Biochemist: A tryptophan sits on one strand of this site, near a pair of tyrosines. The target is a DUF3805 domain-containing protein from a Planctomycetaceae bacterium, and its sequence is: MVATYDRNGVQFCYPENWRTTDEVWSQSPPTVAVQSPGTGFWSVTVYPESTGPRRIAAEALQAMRHEYADLEFEVLEDETWLGEDCFGYDMRFFYLDWVIRVKVLGFRAAGHTFLTQWQAEDREFDQTEEVFRAISLSLAKATPAATKKA

The starting minibinder is: MRRRRRRRRFRREQREFLEELLRLLEEGDYEGARKELRAFQRFAINNPAYIVFYGIVFIMVFRKMPDDDGEGTDEAIELIKRALDKLDQ

Folding the sequences together gives this model.
């Protein structure tokens, strides 16, 4: 079953058994997140539409590489399902006994530039990725100007 | 220069957070530990590297003790100690 987040012009759907985190809309840039019952964590950070999605995705990668020195990454070149201006990175690193997997995707929708971040332990990431994708798609499709096609 | 100062700040913040969690768990203050995690999450939520660290701590500590009855606390304490040792390397 599905729950809906709908606050401050940001709308997305997520599994009912996931939990929203505390958010602080007064912080810049604001971030909203939901956490799975396992290790899965999906978040969106909201930027002005004038902010470039490619730049925001690249800055996220740089922040990760700066702090996790042995991080491996791949460019997400075929992520057009959110739109033609979707840019991202698929990242992986070791922490103690785990492989941590992180994807970041920057894109424009609903008058904003969004940065989504998907993270989990690697095995759980494979099991959860389609859920992360569905949440992101629901965020992207929540444009107020959408009209019914004939 | 700025990158080196940010890396040192993040490592210090990780250490301080893990040390506080360790203290709370050793005292059996599981509610305090959960409050500390939520405070770190709110602090970290819009920085990619920080929020990833939050997720790692969730795996180490709160996945291992999903209830407030103390089961799994010894394993969580051991993992926190290993993480603190790693930060010092």
């Amino acid at each position: 079953m599905v729950a809906t987040y709908d606050r401050n012009g940001v709308q997305f759907c997520y599994p009912e058994n996931w939990r929203t985190t505390d958010e602080v809309w007064s912080q810049s840039p604001p971030t909203v997140a939901v956490q799975s019952p396992g290790t899965g964590f999906w978040s969106v950070t909201v930027y002005p539409e004038s902010t470039g999605p490619r730049r925001i995705a690249a800055e996220a990668l740089q922040a990760m590489r700066h702090e996790y020195a042995d991080l491996e990454f791949e460019v997400l070149e075929d992520e057009t399902w959110l739109g033609e201006d979707c840019f991202g990175y698929d990242m992986r690193f070791f922490y103690l006994d785990w492989v941590i997997r992180v994807k970041v995707l920057g894109f424009r929708a609903a008058g904003h530039t969004f940065l989504t971040q998907w993270q989990a332990e690697d095995r759980e990431f494979d099991q959860t990725e389609e859920v992360f994708r569905a949440i992101s798609l629901s965020l992207a499709k929540a444009t107020p100007a959408a009209t019914k096609k004939a | 220069m700025r990158r080196r100062r940010r890396r040192r700040r993040f490592r210090r913040e990780q250490r301080e957070f893990l040390e506080e969690l360790l203290r709370l768990l050793e005292e059996g203050d599981y509610e305090g530990a959960r409050k500390e995690l939520r405070a770190f999450q709110r602090f970290a939520i819009n920085n990619p590297a920080y929020i990833v660290f939050y997720g790692i701590v969730f795996i180490m500590v709160f996945r291992k003790m999903p209830d407030d009855d103390g089961e799994g606390t010894d394993e969580a304490i051991e993992l926190i100690k290993r993480a603190l040792d790693k930060l010092d390397q």

Structural biologist: That tryptophan is the target's W98, and the binder lays its third helix across the site. Every structure and binding outcome here is computed, not measured. Each step is compared with the parent, the best design so far.

Biochemist: Q41R with A83S: good idea or bad idea for binding?

Structural biologist: Neither, really. Predicted binding holds steady, so the parent stays. R41 gives up glutamine's contact with target T21, while S83 gains a hydrogen bond to target Y95. The changes may cancel.

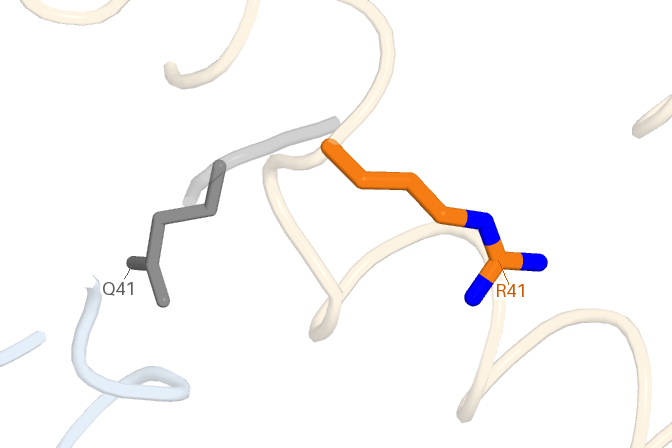
Q41R, with the old binder overlaid on the new pose: old side chains are gray, new ones orange and target residues blue, though none is near enough to draw here. Throughout, dashed lines are the polar contacts of just the one model drawn; only those that persist from model to model count as bonds in the text.

Biochemist: Is Q41L with V52T an improvement or a regression?

Structural biologist: A predicted improvement, and the new parent. L41, in helix 2, still rests on target T21. In helix 3, T52 keeps valine's packing against target M64, Y68 and F93, and adds hydrogen bonds to Q117 and Q119. Threonine plausibly suits this half-polar pocket, though either mutation could be responsible.

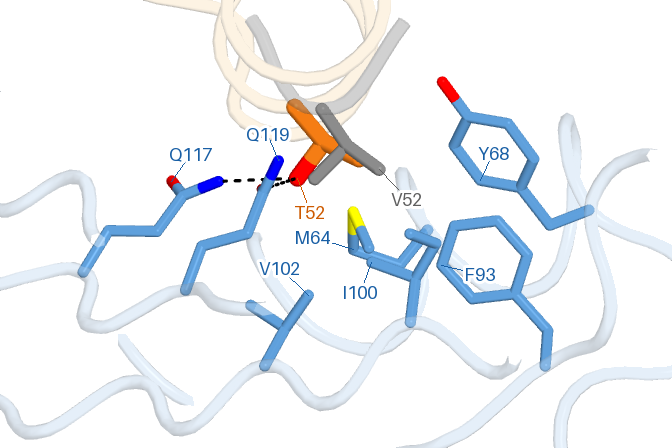
V52T among target M64, Y68, F93, Q117 and Q119.

Biochemist: Tell me whether R4Q with I45K gains or loses affinity.

Structural biologist: Neither; predicted affinity is unchanged, and we keep the parent. Binder position 4 contributes little either way. In the loop after helix 2, K45 abandons isoleucine's packing on target V24 and T31 and only grazes Q27, at no evident net cost.

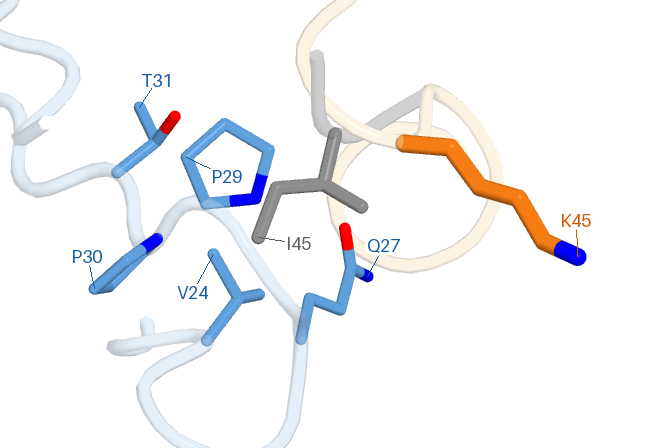
I45K near target V24, Q27 and T31.

Biochemist: G55L: good idea or bad?

Structural biologist: Good idea. Predicted affinity rises, and L55 is carried forward. Glycine hardly reaches target Q119, whereas leucine packs against T39, Q119 and A120. It probably fills empty space and steadies helix 3. Binder R63 also gains a salt bridge to target E124.

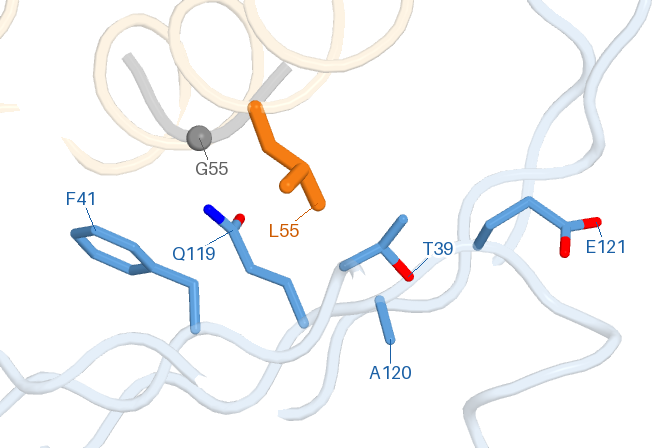
G55L beside target T39, Q119 and A120.

Biochemist: Does R42N with L55E improve on that parent or regress?

Structural biologist: It regresses in the prediction and is dropped. N42 loses arginine's salt bridge to target D22. E55 hydrogen-bonds to target Q35 but leaves T39 and A120. A charge may sit poorly where leucine packs, but the two effects are entangled.

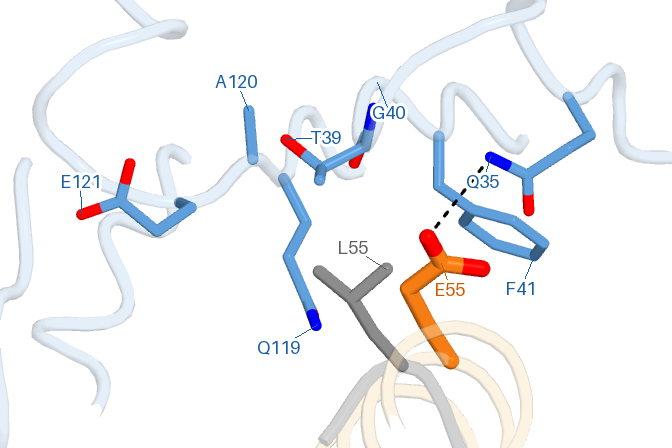
L55E with target Q35, T39, F41 and Q119.

Biochemist: Does L55F gain or lose affinity?

Structural biologist: It loses predicted affinity, so leucine stays. The ring keeps leucine's partners and reaches target I100, but binder I51 loses its backbone hydrogen bond to Q119, and binder F53 leaves Y95. The extra bulk may displace its neighbors.

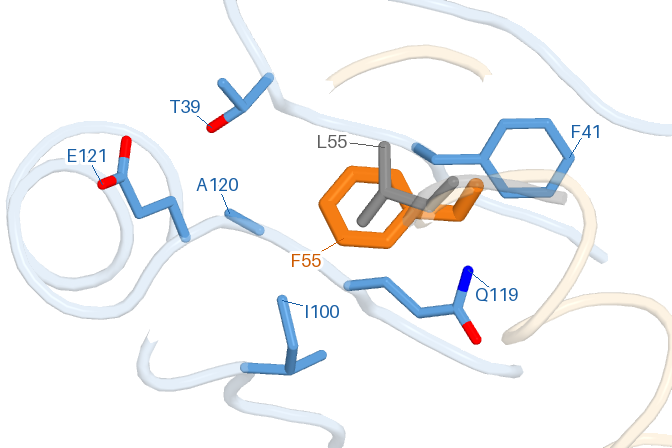
L55F against target T39, I100, Q119 and A120.

Biochemist: Is I59L with K86F a good idea?

Structural biologist: Bad idea; predicted binding drops sharply, and both are discarded. L59 retains target T39 and W98 and adds E121. In helix 4, F86 lies on target Y95 as lysine does, although binder A83 loses that contact. So little change hardly explains the drop.

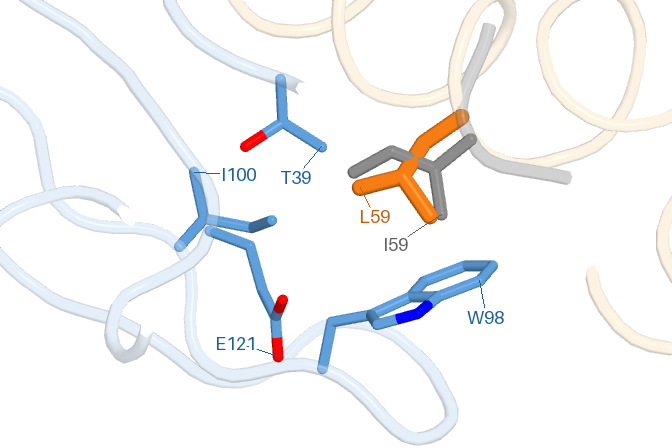
I59L beside target T39, W98 and E121.

Biochemist: R82K with K86A: improvement or regression?

Structural biologist: A predicted regression, so the parent stands. K82 still touches target L96 but lacks arginine's salt bridge to D97, and A86 no longer holds Y95. Helix 4 may need long side chains to reach this edge.

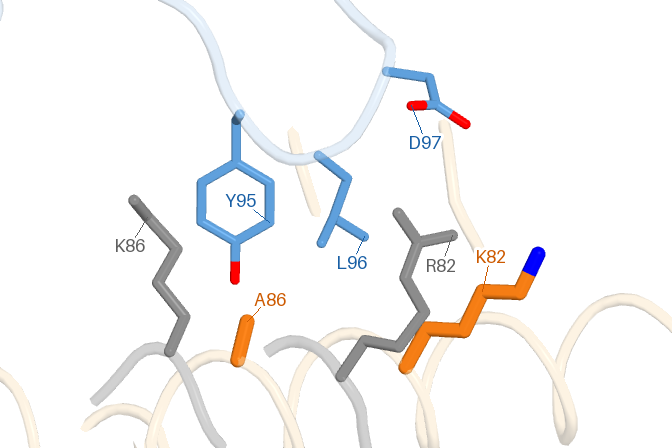
R82K and K86A facing target Y95, L96 and D97.

Biochemist: Tell me how affinity responds to L41M with L55M.

Structural biologist: It is predicted to fall, and both leucines remain. Binder M41 keeps target F41 but loses T21. M55 trades target T39 for F41 and I100. Flexible methionine may fit less snugly at either position.

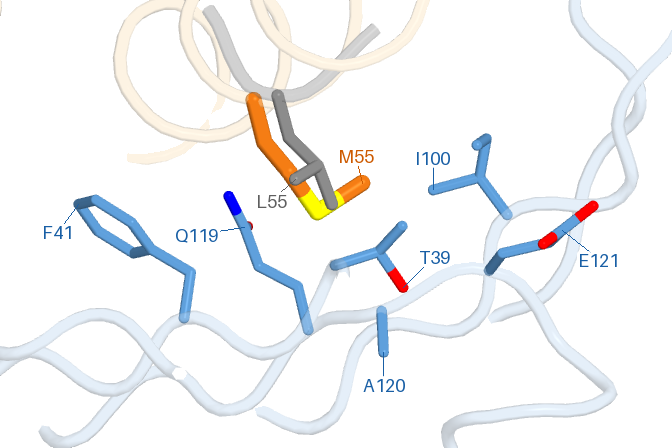
L55M among target T39, F41, I100, Q119 and A120.

Biochemist: A49P with L79N: good idea or bad?

Structural biologist: Good idea; predicted affinity rises, giving a new parent. P49 keeps alanine's packing on target M64 and E67 and its backbone hydrogen bond to Y68, and adds target A63. Proline may help by stiffening the first turn of helix 3. However, N79, which touches target W98 just as leucine does, could share the credit.

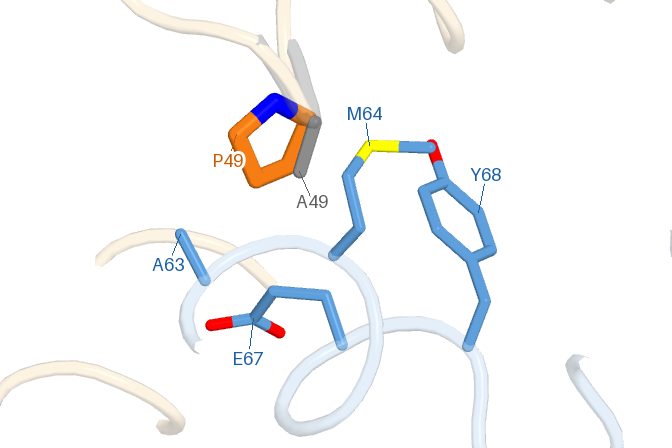
A49P against target A63, M64, E67 and Y68.

Biochemist: Is I45L with N46D an improvement or a regression?

Structural biologist: A large predicted regression, so neither is kept. Binder L45 gains a backbone hydrogen bond to target T31 but loses V24. D46 loses the bond to target P29's backbone, presumably because aspartate cannot donate a hydrogen as asparagine can.

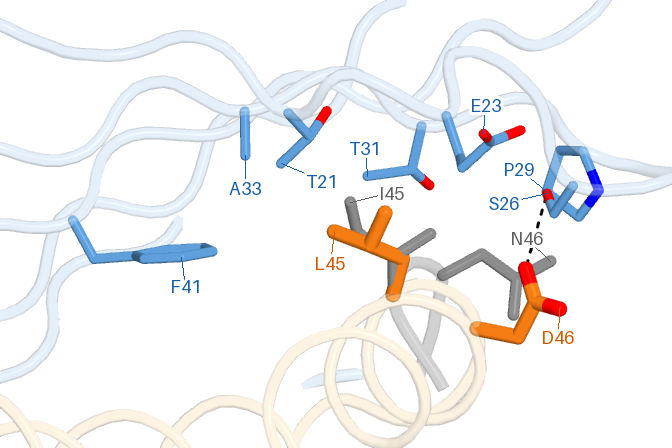
I45L and N46D near target P29 and T31.

Biochemist: Does I51M gain or lose affinity?

Structural biologist: Neither, as modelled, so isoleucine stays. Methionine preserves the packing on target F41 and Q117 and the backbone hydrogen bond to Q119. Either hydrophobic shape seems to serve.

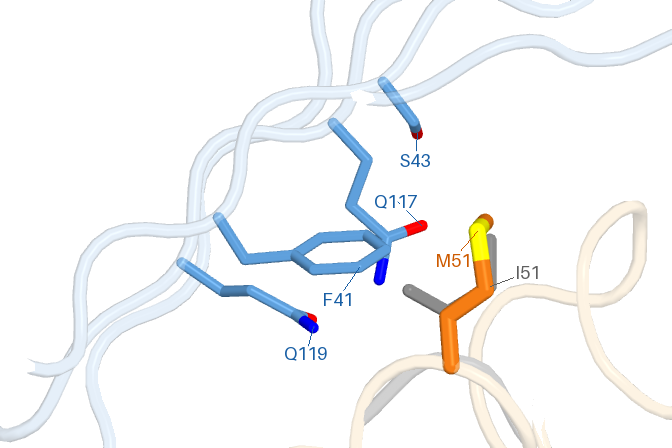
I51M beside target F41, Q117 and Q119.

Biochemist: And I45L alone, good idea or bad?

Structural biologist: Bad idea; predicted binding falls steeply, and it is dropped. So the earlier loss need not involve N46D. Leucine touches target V24 and T31 like isoleucine, while binder R42 loses its backbone bond to Q27. The loop may shift, but with lysine tolerated here earlier, the contacts offer no clear explanation.

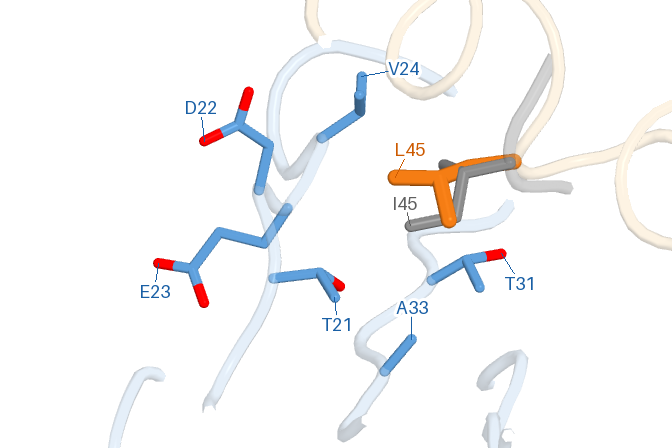
I45L beside target V24 and T31.

Biochemist: R42Y with N46T: improvement or regression?

Structural biologist: Neither; it is predicted to perform on par, and the parent stays. Y42 exchanges bonds to target D22 and Q27 for packing on V24. T46 rests against target P29 without the hydrogen bond. Packing can apparently substitute for those polar contacts.

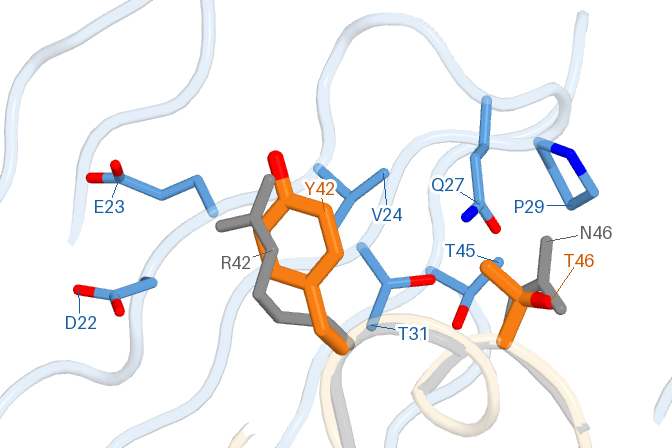
R42Y and N46T near target D22, V24, Q27 and P29.

Biochemist: Tell me whether F53E with F58W gains or loses affinity.

Structural biologist: It loses a great deal in the prediction and is set aside. E53 still meets target Y68 and Y95, but puts a charge where an aromatic ring lies. W58 moves from target T39 to Q35, and binder P48 loses its backbone bond to Q117. Either mutation could unsettle helix 3.

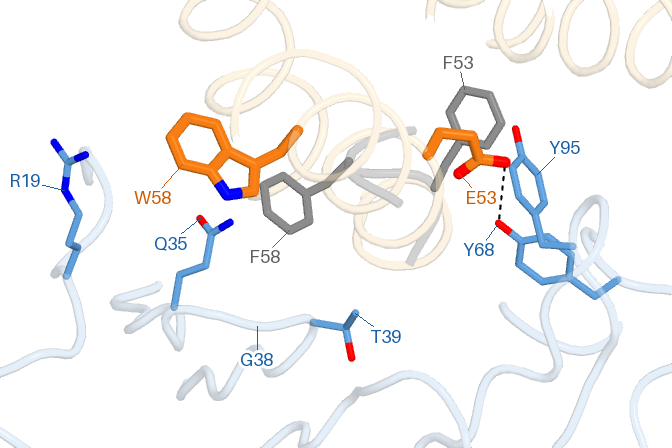
F53E and F58W with target Q35, T39, Y68 and Y95.

Biochemist: L55P with M60F: good idea or bad?

Structural biologist: Bad idea; predicted binding drops severely, and the parent stays. In the parent, L55 packs on target T39, Q119 and A120, and M60 on W98. The variant has no reliable pose, so its contacts are unknown. A mid-helix proline could break helix 3, though F60 may also contribute.

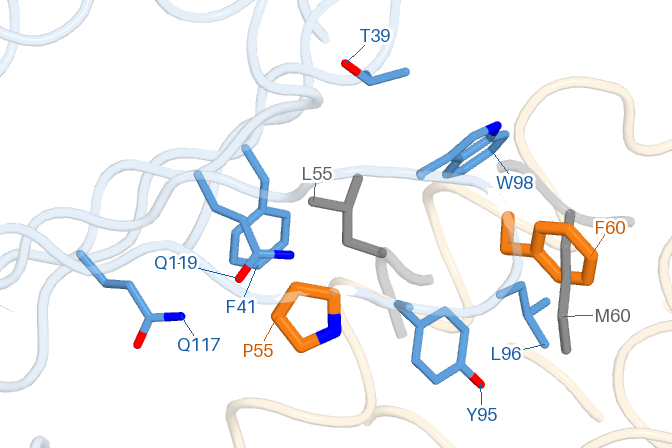
L55P and M60F with target T39, W98 and Q119.

Biochemist: Is R7K with F58R an improvement or a regression?

Structural biologist: Neither; predicted binding is on par, so they are not adopted. In helix 1, K7 touches target H66 without arginine's hydrogen bond. R58 trades packing on target T39 for hydrogen bonds to Q35 and G38's backbone, which may compensate.

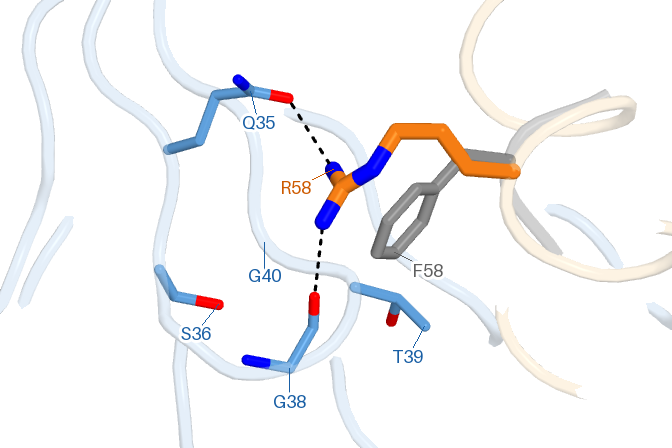
F58R near target Q35, G38 and T39.

Biochemist: Which design comes out best?

Structural biologist: The one carrying Q41L, A49P, V52T, G55L and L79N, predicted to bind far better than the start, with a confidently modelled interface: MRRRRRRRRFRREQREFLEELLRLLEEGDYEGARKELRAFLRFAINNPPYITFYLIVFIMVFRKMPDDDGEGTDEAIENIKRALDKLDQ

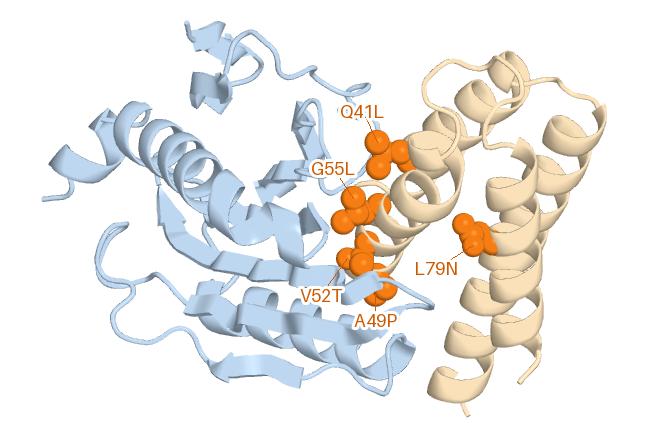
The final complex, with the target pale blue, the binder pale orange and side chains differing from the start as orange spheres.

Biochemist: So what does this target want from a binder?

Structural biologist: The predictions favor an intact helix 3 carrying the interface. The clearest preference is leucine at binder position 55, against target T39, Q119 and A120. They also favor threonine at 52 for target Q117 and Q119 and proline at 49, each gained alongside a partner, L41 and N79 respectively. Around these, the best design keeps hydrophobic I51, F53, I56, I59 and M60, which cover target F41, Y95 and W98, with long, basic R82 and K86 reaching target D97 and Y95.

Binder positions 42, 51 and 58 appear to allow some substitution. The predictions argue against phenylalanine at 55 and leucine at 45. On the weaker evidence of paired mutations, they also discourage glutamate, methionine or proline at 55, glutamate at 53, I59L with K86F, and shortening 82 and 86.